# Helix Changes in a Minibinder for a DUF7448 Domain

A tryptophan, the second residue of the chain, is the most distinctive feature of this target site. It offers a broad aromatic surface close to a run of tyrosines, with acidic residues spaced between them. The target is a DUF7448 domain-containing protein from Enterococcus, and the binder is a 64-residue minibinder that lays two helices against it. Everything here, structures and outcomes alike, is computed; nothing has been measured in an assay.

Target: MWKDYVSLKELKKDLIFKKIVEWSESELILEDGTKLEVVCSEYDCCAYAGGEFKNVKLDAVITDIKIFDKGKRGYNGDGHTSYAEVVVYHNRNEIAKAKCTANDGNGGYYYSVCALKVKDKLCVVTDA

Starting binder: MTKEETFEILHGMNEKVEEMLEEVTQYMPKNGGTKNKKAMDLWIFLMLMRKDIHRRMRKVGQAQ

The two are predicted to dock like this:
Amino acid sequence: MWKDYVSLKELKKDLIFKKIVEWSESELILEDGTKLEVVCSEYDCCAYAGGEFKNVKLDAVITDIKIFDKGKRGYNGDGHTSYAEVVVYHNRNEIAKAKCTANDGNGGYYYSVCALKVKDKLCVVTDA
Amino acid sequence: MTKEETFEILHGMNEKVEEMLEEVTQYMPKNGGTKNKKAMDLWIFLMLMRKDIHRRMRKVGQAQ
Repeated sequence: MWKDYVSLKELKKDLIFKKIVEWSESELILEDGTKLEVVCSEYDCCAYAGGEFKNVKLDAVITDIKIFDKGKRGYNGDGHTSYAEVVVYHNRNEIAKAKCTANDGNGGYYYSVCALKVKDKLCVVTDA
Repeated sequence: MTKEETFEILHGMNEKVEEMLEEVTQYMPKNGGTKNKKAMDLWIFLMLMRKDIHRRMRKVGQAQ
């Protein structure tokens, strides 16, 4: 399981210089059939992670992907939710974005992992 | 130390934490019995240690 985690640089090798041809909230599909998914790759108990793509621009070629940390929020010591955004670029233009979260469950002592998945490779987006 | 050696050490640490969790759970009341604060505190500590070990394993895979 944890041996399947790779760097974003490694994950990008299967995505760069390919067009996005279809999308849903959980995935982008590229012209060669490759899927980029946002998944809850690990969780414990009541914790959950995930993300959603919105406003994807089709027929644009991917040249870069970046992950931006958007902080962590908790309430009354009941645990925290970590936030991040995955942004897909054509040159310097955003062509897709996923808003991603991971929470650490009731009490804050569980965990979850939001990851990008391509084939059998995972790359952590955010975790708690 | 190689990535594989690091994974093996972290995996071994995780196995020991899982064993300690089993031991501590024996002192916890079942289904709403008398609470044992000492056992609960140790359980939380071990749960936090376990998730940190898992995070470290993922980071080894993601390192260049």

In the starting model, binder helix 1 reaches target Trp2 and Lys3 through Phe7 and His11. Helix 2 carries most of the interface, running from target Tyr109 and Tyr110 to Tyr5 and Val124. Each mutant is compared with the reference, meaning the best design so far, and replaces it only if its predicted binding is stronger.

1. The first mutant carries Glu4Gln and Phe7Gln, both on helix 1. Glu4 has no steady target contact, while Phe7 rests on target Trp2 and Lys3. Computed binding stays about level, so the starting design remains the reference. Neither glutamine holds a steady contact, and binder Arg55 loses its salt bridge with target Asp127, though His54 now touches Tyr111. Phe7 probably sits at the edge of the interface, where losing an aromatic ring costs little.

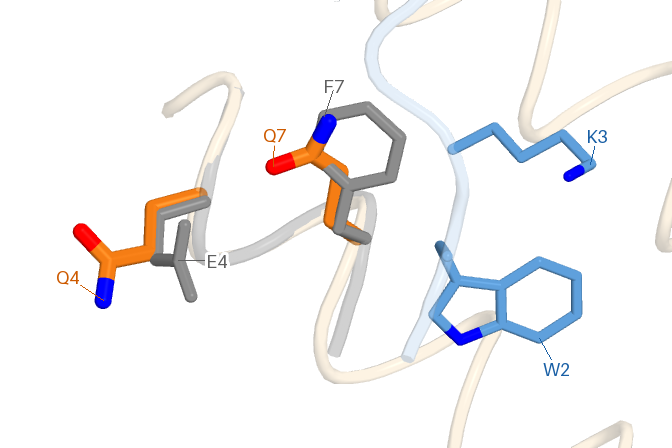
Phe7Gln and Glu4Gln near target Trp2 and Lys3, with the old side chains gray, the new ones orange and the target's residues blue. Here and below, any dashes link polar atoms that lie close in one sampled model; the description keeps to bonds found in a majority of the models.

2. Met47Ile and Arg50Glu fall on helix 2. Met47 lies against target Tyr110, and Arg50 forms a salt bridge with target Asp44. Predicted binding is much weaker, and the reference stays. The mutant has no reliably modelled placement, so there are no new contacts to read. A likely contributor is Arg50Glu, which sets a negative charge facing Asp44, but the two changes are not separated.

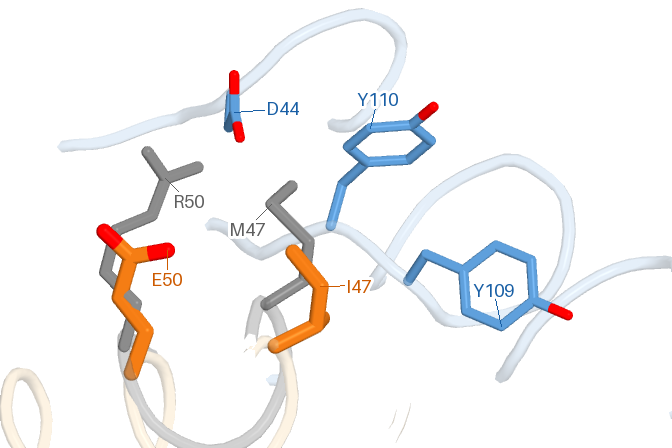
Met47Ile and Arg50Glu beside target Asp44, Tyr109 and Tyr110.

3. This mutant combines Glu4Tyr, Leu48Ala, Arg58Val and Gln62Glu. Glu4 has no steady contact, and Leu48 touches target Tyr109. Arg58 lies against Tyr5, Val113 and Val124 and pairs with Glu42 and Asp127. Gln62 meets Tyr5, Val6 and Val124, with a hydrogen bond to the backbone of Val124. The changes are expected to hurt badly, so the reference is kept. Again the pose is unreliable. Valine cannot pair with the target's acids, which may be part of the loss.

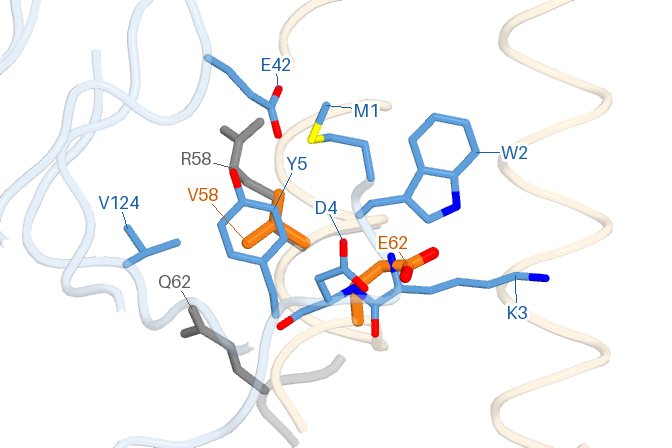
Arg58Val and Gln62Glu, laid onto the earlier design's pose, near target Tyr5, Glu42 and Val124.

4. His11Leu and Gly61Leu come next. His11 touches target Trp2, and Gly61, near the end of helix 2, only grazes Tyr5, Val6 and Ser7. The predicted effect is close to neutral, and the reference does not change. Leu11 makes only slight contact with Trp2, whereas Leu61 settles on Tyr5 and binder His54 reaches Trp2. Contact lost at one position may be offset by contact gained at the others.

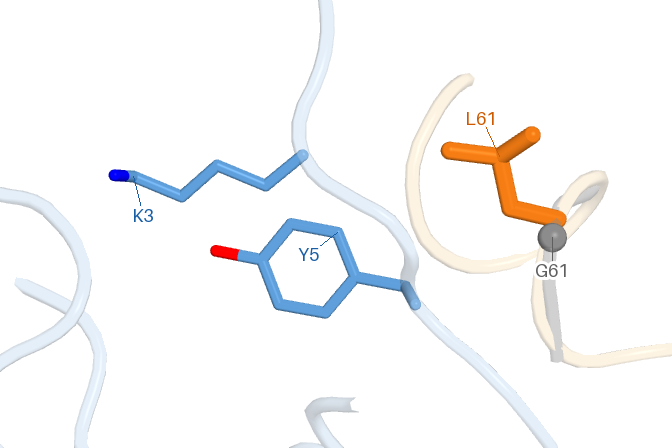
Gly61Leu near target Lys3 and Tyr5.

5. Here the changes are His54Leu and Met57Ile, on helix 2. His54 hydrogen-bonds to target Tyr111, and Met57 rests on Trp2. Computed binding goes up, and this mutant becomes the reference. Leu54 lies against Tyr111, but Ile57 has no steady contact and binder Phe7 lets go of Trp2. Apolar leucine may suit the tyrosine ring, though the contacts explain the gain only in part.

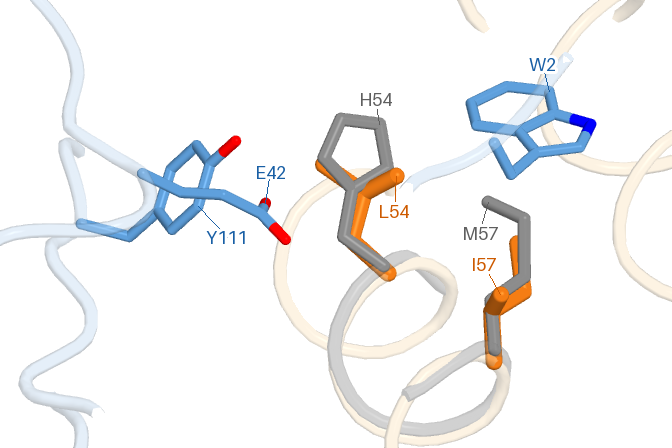
His54Leu and Met57Ile near target Trp2, Glu42 and Tyr111.

6. Lys51Tyr and Gln62Trp are tried on the new reference. Lys51 pairs with target Asp104, hydrogen-bonds to the backbone of Gly108 and Tyr110, and touches Tyr111. Gln62 touches Tyr5, Val6, Cys123 and Val124 and hydrogen-bonds to the backbone of Val124. Predicted binding drops sharply, so the reference holds. No dependable pose emerges. Tyrosine lacks the positive charge that lysine offers Asp104, a plausible part of the cost.

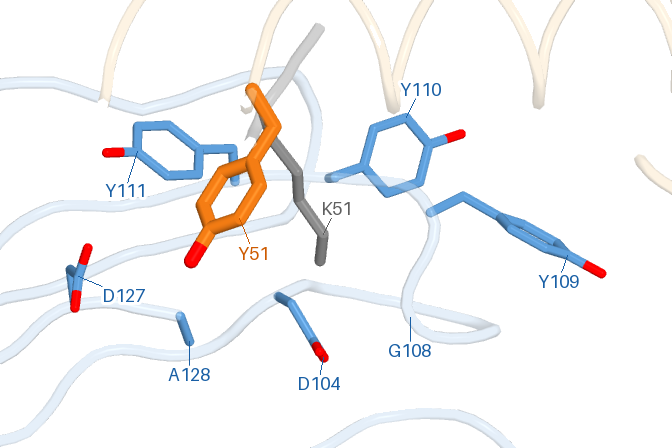
Lys51Tyr near target Asp104, Gly108, Tyr110 and Tyr111.

7. Leu54Ala and Arg58Glu change neighboring parts of helix 2. Leu54 covers target Tyr111; Arg58 lies on Tyr5, Val113 and Val124 and pairs with Glu42 and Asp127. The predicted effect is strongly negative, and the reference is retained. The model gives no trustworthy placement. Glutamate at 58 would face the target's acids with like charge, which probably contributes, as might the smaller alanine.

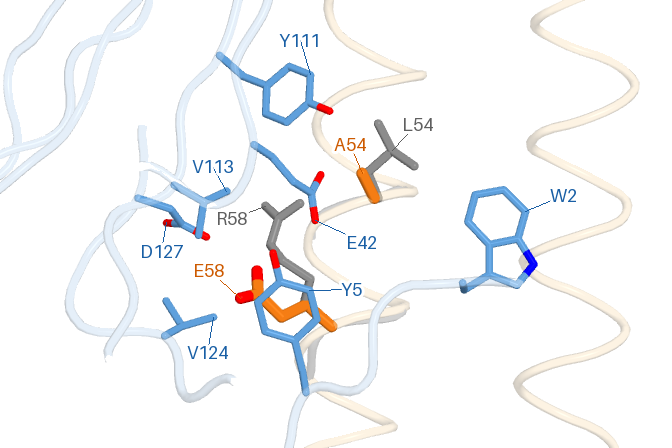
Arg58Glu and Leu54Ala, laid onto the earlier design's pose, near target Tyr5, Glu42, Tyr111 and Asp127.

8. Asn14Ile sits on helix 1, where Asn14 has no steady target contact. Its companion is Arg58Leu, at the arginine that pairs with target Glu42 and Asp127 and rests on Tyr5, Val113 and Val124. Computed binding goes down by a large margin; the reference stands. The interface is not confidently modelled. Leucine can offer apolar contact but no charge, so the lost pairing is the likelier cause, although Asn14Ile is not excluded.

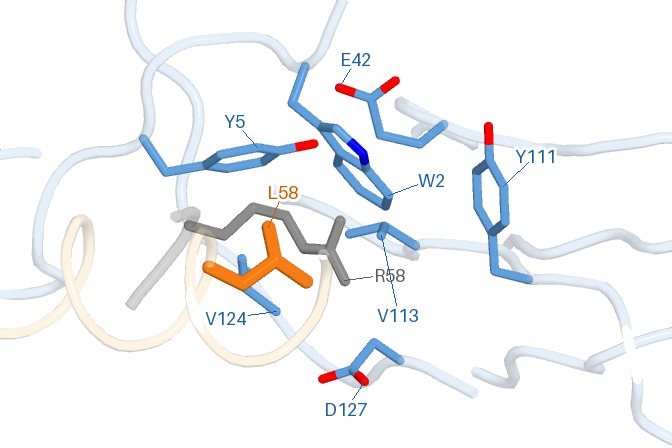
Arg58Leu near target Tyr5, Glu42, Val124 and Asp127.

9. Leu54Arg and Gln62Met are introduced together. Leu54 touches target Tyr111. Gln62 meets Tyr5, Val6, Cys123 and Val124 and hydrogen-bonds to the backbone of Val124. Predicted binding is stronger, and the mutant becomes the reference. Arg54 keeps contact with Tyr111 and adds a hydrogen bond to it. Met62 keeps Tyr5, Val6 and Val124 without the backbone bond, while binder Lys51 loses its salt bridge with Asp104. An apolar side chain may fit the surface around 62 better, but credit cannot be divided.

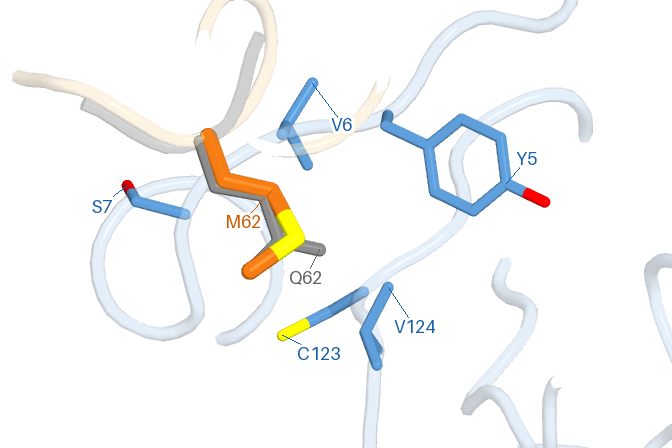
Gln62Met near target Tyr5, Val6, Cys123 and Val124.

10. The next mutant has Lys51Asp and Arg58Lys. In this reference Lys51 hydrogen-bonds to the backbone of target Gly108 and Tyr110 and touches Tyr111. Arg58 pairs with Glu42 and Asp127 and also lies on Tyr5, Val113 and Val124. The pair is expected to hurt greatly, leaving the reference in place. No firm pose is found. Aspartate brings negative charge near the target's Asp104, a probable penalty; whether lysine at 58 also costs something remains unresolved.

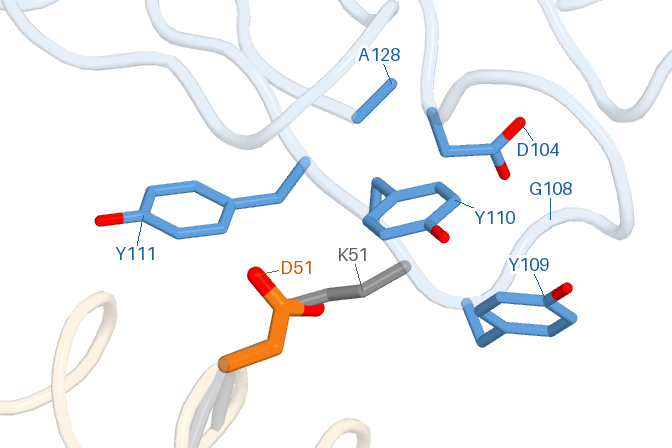
Lys51Asp, laid onto the earlier design's pose, near target Asp104, Gly108, Tyr110 and Tyr111.

11. Arg58Gln and Met62Leu alter the end of helix 2. Arg58 has the same acidic partners and apolar neighbors as before, and Met62 touches target Tyr5, Val6 and Val124. Much weaker binding is predicted, and the reference is unchanged. The modelled pose cannot be relied on. Glutamine is polar but uncharged, so it cannot replace the salt bridges to Glu42 and Asp127, which may account for much of the loss.

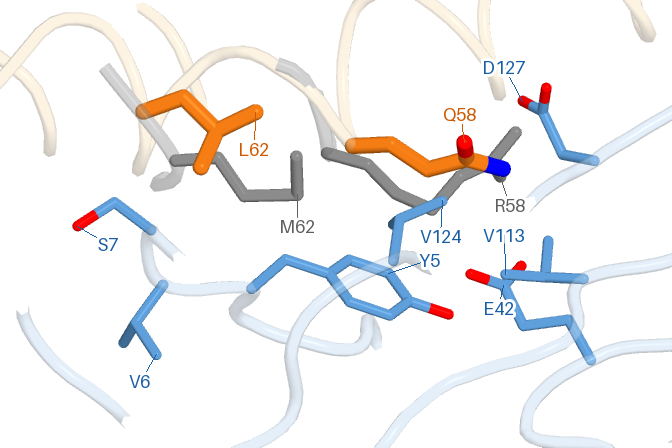
Arg58Gln and Met62Leu near target Tyr5, Glu42, Val124 and Asp127.

12. This mutant holds His11Arg, Arg50Thr, Lys51Ala and Gln64Ser. His11 touches target Trp2, Arg50 pairs with Asp44, Lys51 binds the backbone of Gly108 and Tyr110 and touches Tyr111, and Gln64 just grazes Ser7. Computed binding falls steeply, so the reference remains. Its placement is too uncertain to interpret. Removing positive charge at both 50 and 51 is a reasonable suspect beside so acidic a surface.

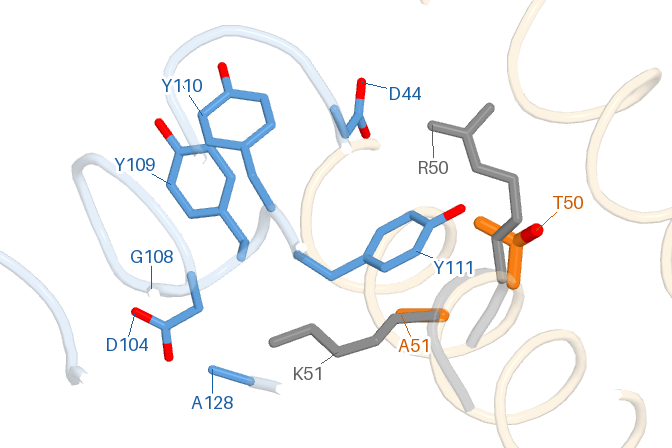
Lys51Ala and Arg50Thr, laid onto the earlier design's pose, near target Asp44, Asp104, Gly108 and Tyr111.

13. Pro29Ala, Lys30Glu, Thr34Ser and Gly61Leu are combined. The first three positions, at the end of helix 1 and in the following loop, have no steady target contact; Gly61 only skims Tyr5, Val6 and Ser7. The predicted effect is positive, and all four changes enter the reference. Leu61 now lies on Trp2 and Tyr5, Phe7 touches Lys3, and Lys51 regains its salt bridge with Asp104. Leucine supplies apolar surface that glycine lacks, a likely help, but the other changes could matter too.

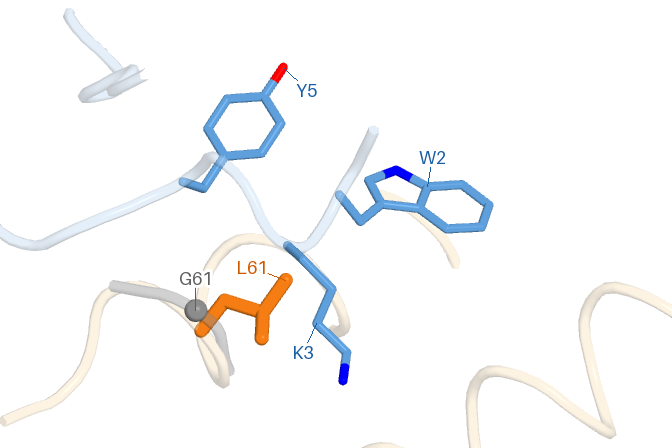
Gly61Leu near target Trp2, Lys3 and Tyr5.

14. His11Leu returns, now with Leu48Met. His11 rests on target Trp2 and Leu48 on Tyr109. Predicted binding barely moves, and the reference is kept. Both new side chains hold the contacts of the old ones. Similar size and apolar character probably make leucine and methionine interchangeable at 48.

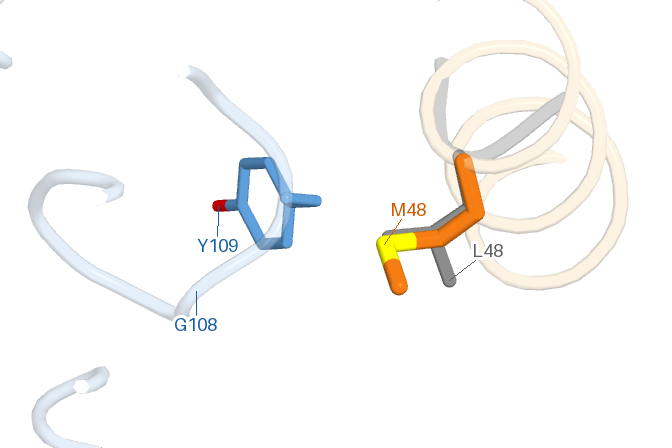
Leu48Met near target Gly108 and Tyr109.

15. Arg54Leu, Arg58Met, Leu61Ile and Met62Ile all lie on helix 2. Arg54 touches target Trp2 and Tyr111 and hydrogen-bonds to the latter; Arg58 pairs with Glu42 and Asp127; Leu61 covers Trp2 and Tyr5; Met62 covers Tyr5, Val6, Cys123 and Val124. Binding is predicted to be far weaker, and the reference stays. This time contacts can be read. Met58 touches Trp2, Tyr5 and Val124 but has no salt bridges, Ile61 keeps only Tyr5, and Ile62 only Val124. Lost charge pairing at 58 is a likely factor among several.

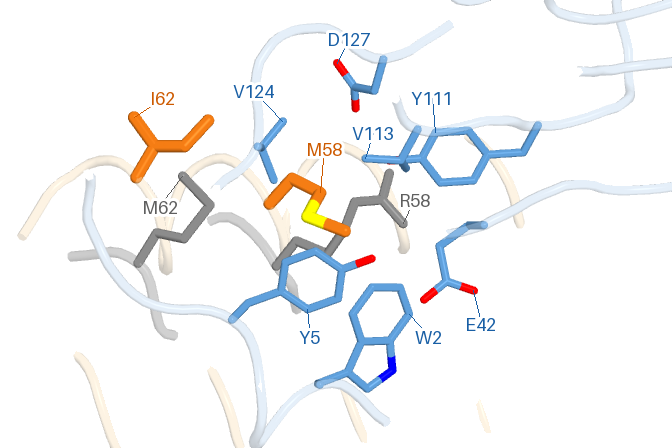
Arg58Met and Met62Ile near target Trp2, Tyr5, Glu42, Val124 and Asp127.

16. Met40Tyr and Ile57Gly sit at opposite ends of the helix 2 contact. Met40 brushes target Tyr109, and Ile57 lies on Trp2. Computed binding goes down, so the reference is not replaced. Tyr40 gains a hydrogen bond to Tyr109, but Gly57 scarcely meets Trp2, and Leu61 loses Trp2 as well. Phe7 and Asn14 move onto that tryptophan without restoring the prediction. The missing apolar side chain at 57 is a plausible cause.

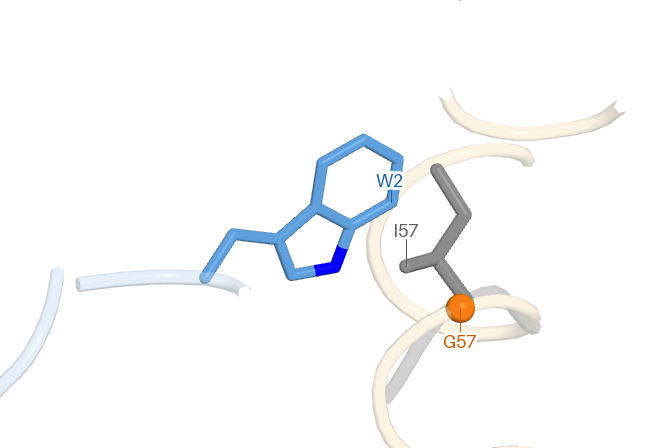
Ile57Gly near target Trp2.

17. Met47Phe, Arg54Glu, Ile57Phe and Met62Leu are made together. Met47 touches target Tyr110; Arg54 touches Trp2 and Tyr111 and hydrogen-bonds to Tyr111; Ile57 lies on Trp2; Met62 covers Tyr5, Val6, Cys123 and Val124. These changes are expected to hurt severely, and the reference persists. No credible pose survives. The bulkier phenylalanines may not fit, but nothing here isolates them from the charge reversal at 54.

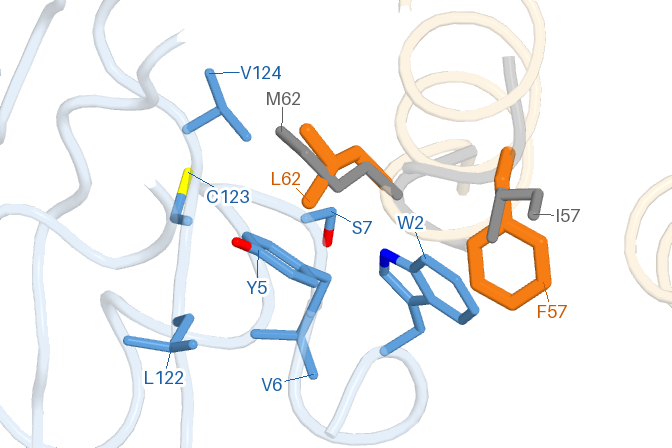
Met62Leu and Ile57Phe, laid onto the earlier design's pose, near target Trp2, Tyr5, Val6 and Val124.

18. Met47Arg is paired with Gln64Trp. Met47 rests on target Tyr110, and Gln64 merely skims Ser7. Weaker binding is predicted, and the reference carries on. Arg47 keeps Tyr110 and gains a salt bridge with Asp44, Trp64 finds no steady contact, and Phe7 shifts from Lys3 to Trp2. Since Arg50 already pairs with Asp44 in the reference, a second arginine there may add little.

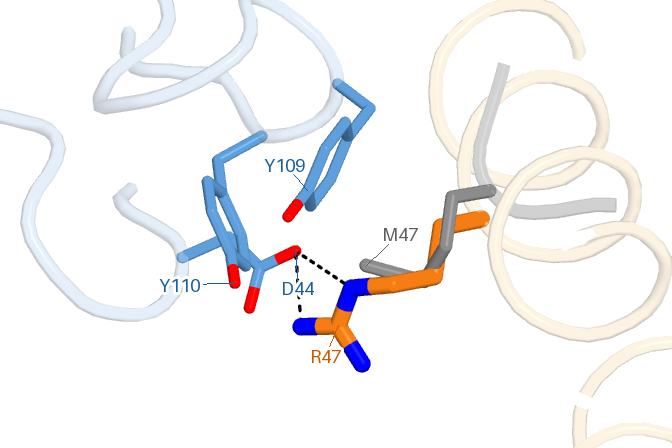
Met47Arg near target Asp44, Tyr109 and Tyr110.

19. Met47Ala and Leu61Val shorten side chains at two points on helix 2. Met47 touches target Tyr110, and Leu61 covers Trp2 and Tyr5. The predicted effect is negative, and the reference is unchanged. Ala47 has only a faint contact with Tyr109, while Val61 keeps Trp2 and Tyr5. Arg54 exchanges its hydrogen bond to Tyr111 for a salt bridge with Glu42. The smaller side chain at 47 probably gives up useful contact with the tyrosines.

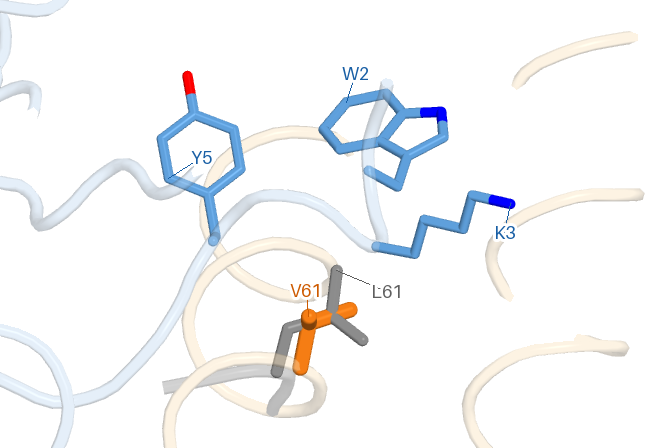
Leu61Val near target Trp2, Lys3 and Tyr5.

The best design overall is therefore the mutant from paragraph 13, with much stronger predicted binding than the starting design. It differs by Pro29Ala, Lys30Glu, Thr34Ser, His54Arg, Met57Ile, Gly61Leu and Gln62Met.

Final binder: MTKEETFEILHGMNEKVEEMLEEVTQYMAENGGSKNKKAMDLWIFLMLMRKDIRRRIRKVLMAQ

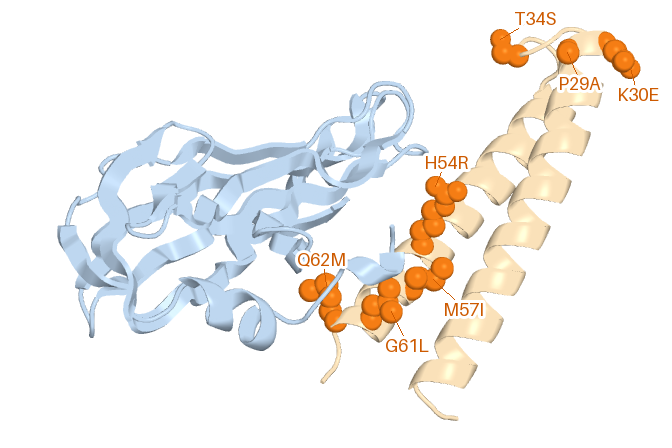
The whole final complex, with the target pale blue, the binder pale orange and the side chains that differ from the start shown as orange spheres.

What the predictions favor is a helix that matches positive charge to the target's acids and apolar surface to its aromatic residues. The clearest position is binder 58. Arginine there pairs with target Glu42 and Asp127 while lying on Tyr5, Val113 and Val124. Valine, glutamate, leucine, lysine, glutamine and methionine all came with large predicted losses, though always alongside other changes.

Arg50, facing Asp44, and Lys51, facing Asp104 and the backbone of Gly108 and Tyr110, also look worth keeping. Every replacement tried at either was in a much weaker mutant, again in company. Acidic side chains are best avoided at all three positions.

Around Trp2 and Tyr5, the predictions favor isoleucine at 57, leucine at 61 and methionine at 62. Glycine or phenylalanine at 57, and leucine or isoleucine at 62, appeared only in weaker mutants, so apolar character alone is not enough; shape probably matters. Methionine is the best choice seen at 47, beside Tyr110. At 54, near Tyr111, both leucine and then arginine arrived with gains, while alanine and glutamate accompanied large losses.

Other positions are more forgiving. Leucine and methionine seem equivalent at 48, leucine can stand in for His11, and Phe7 may be dispensable. One point is untested: Arg55 pairs with target Asp127 but also sits near Lys72, whose like charge may offset some of the benefit.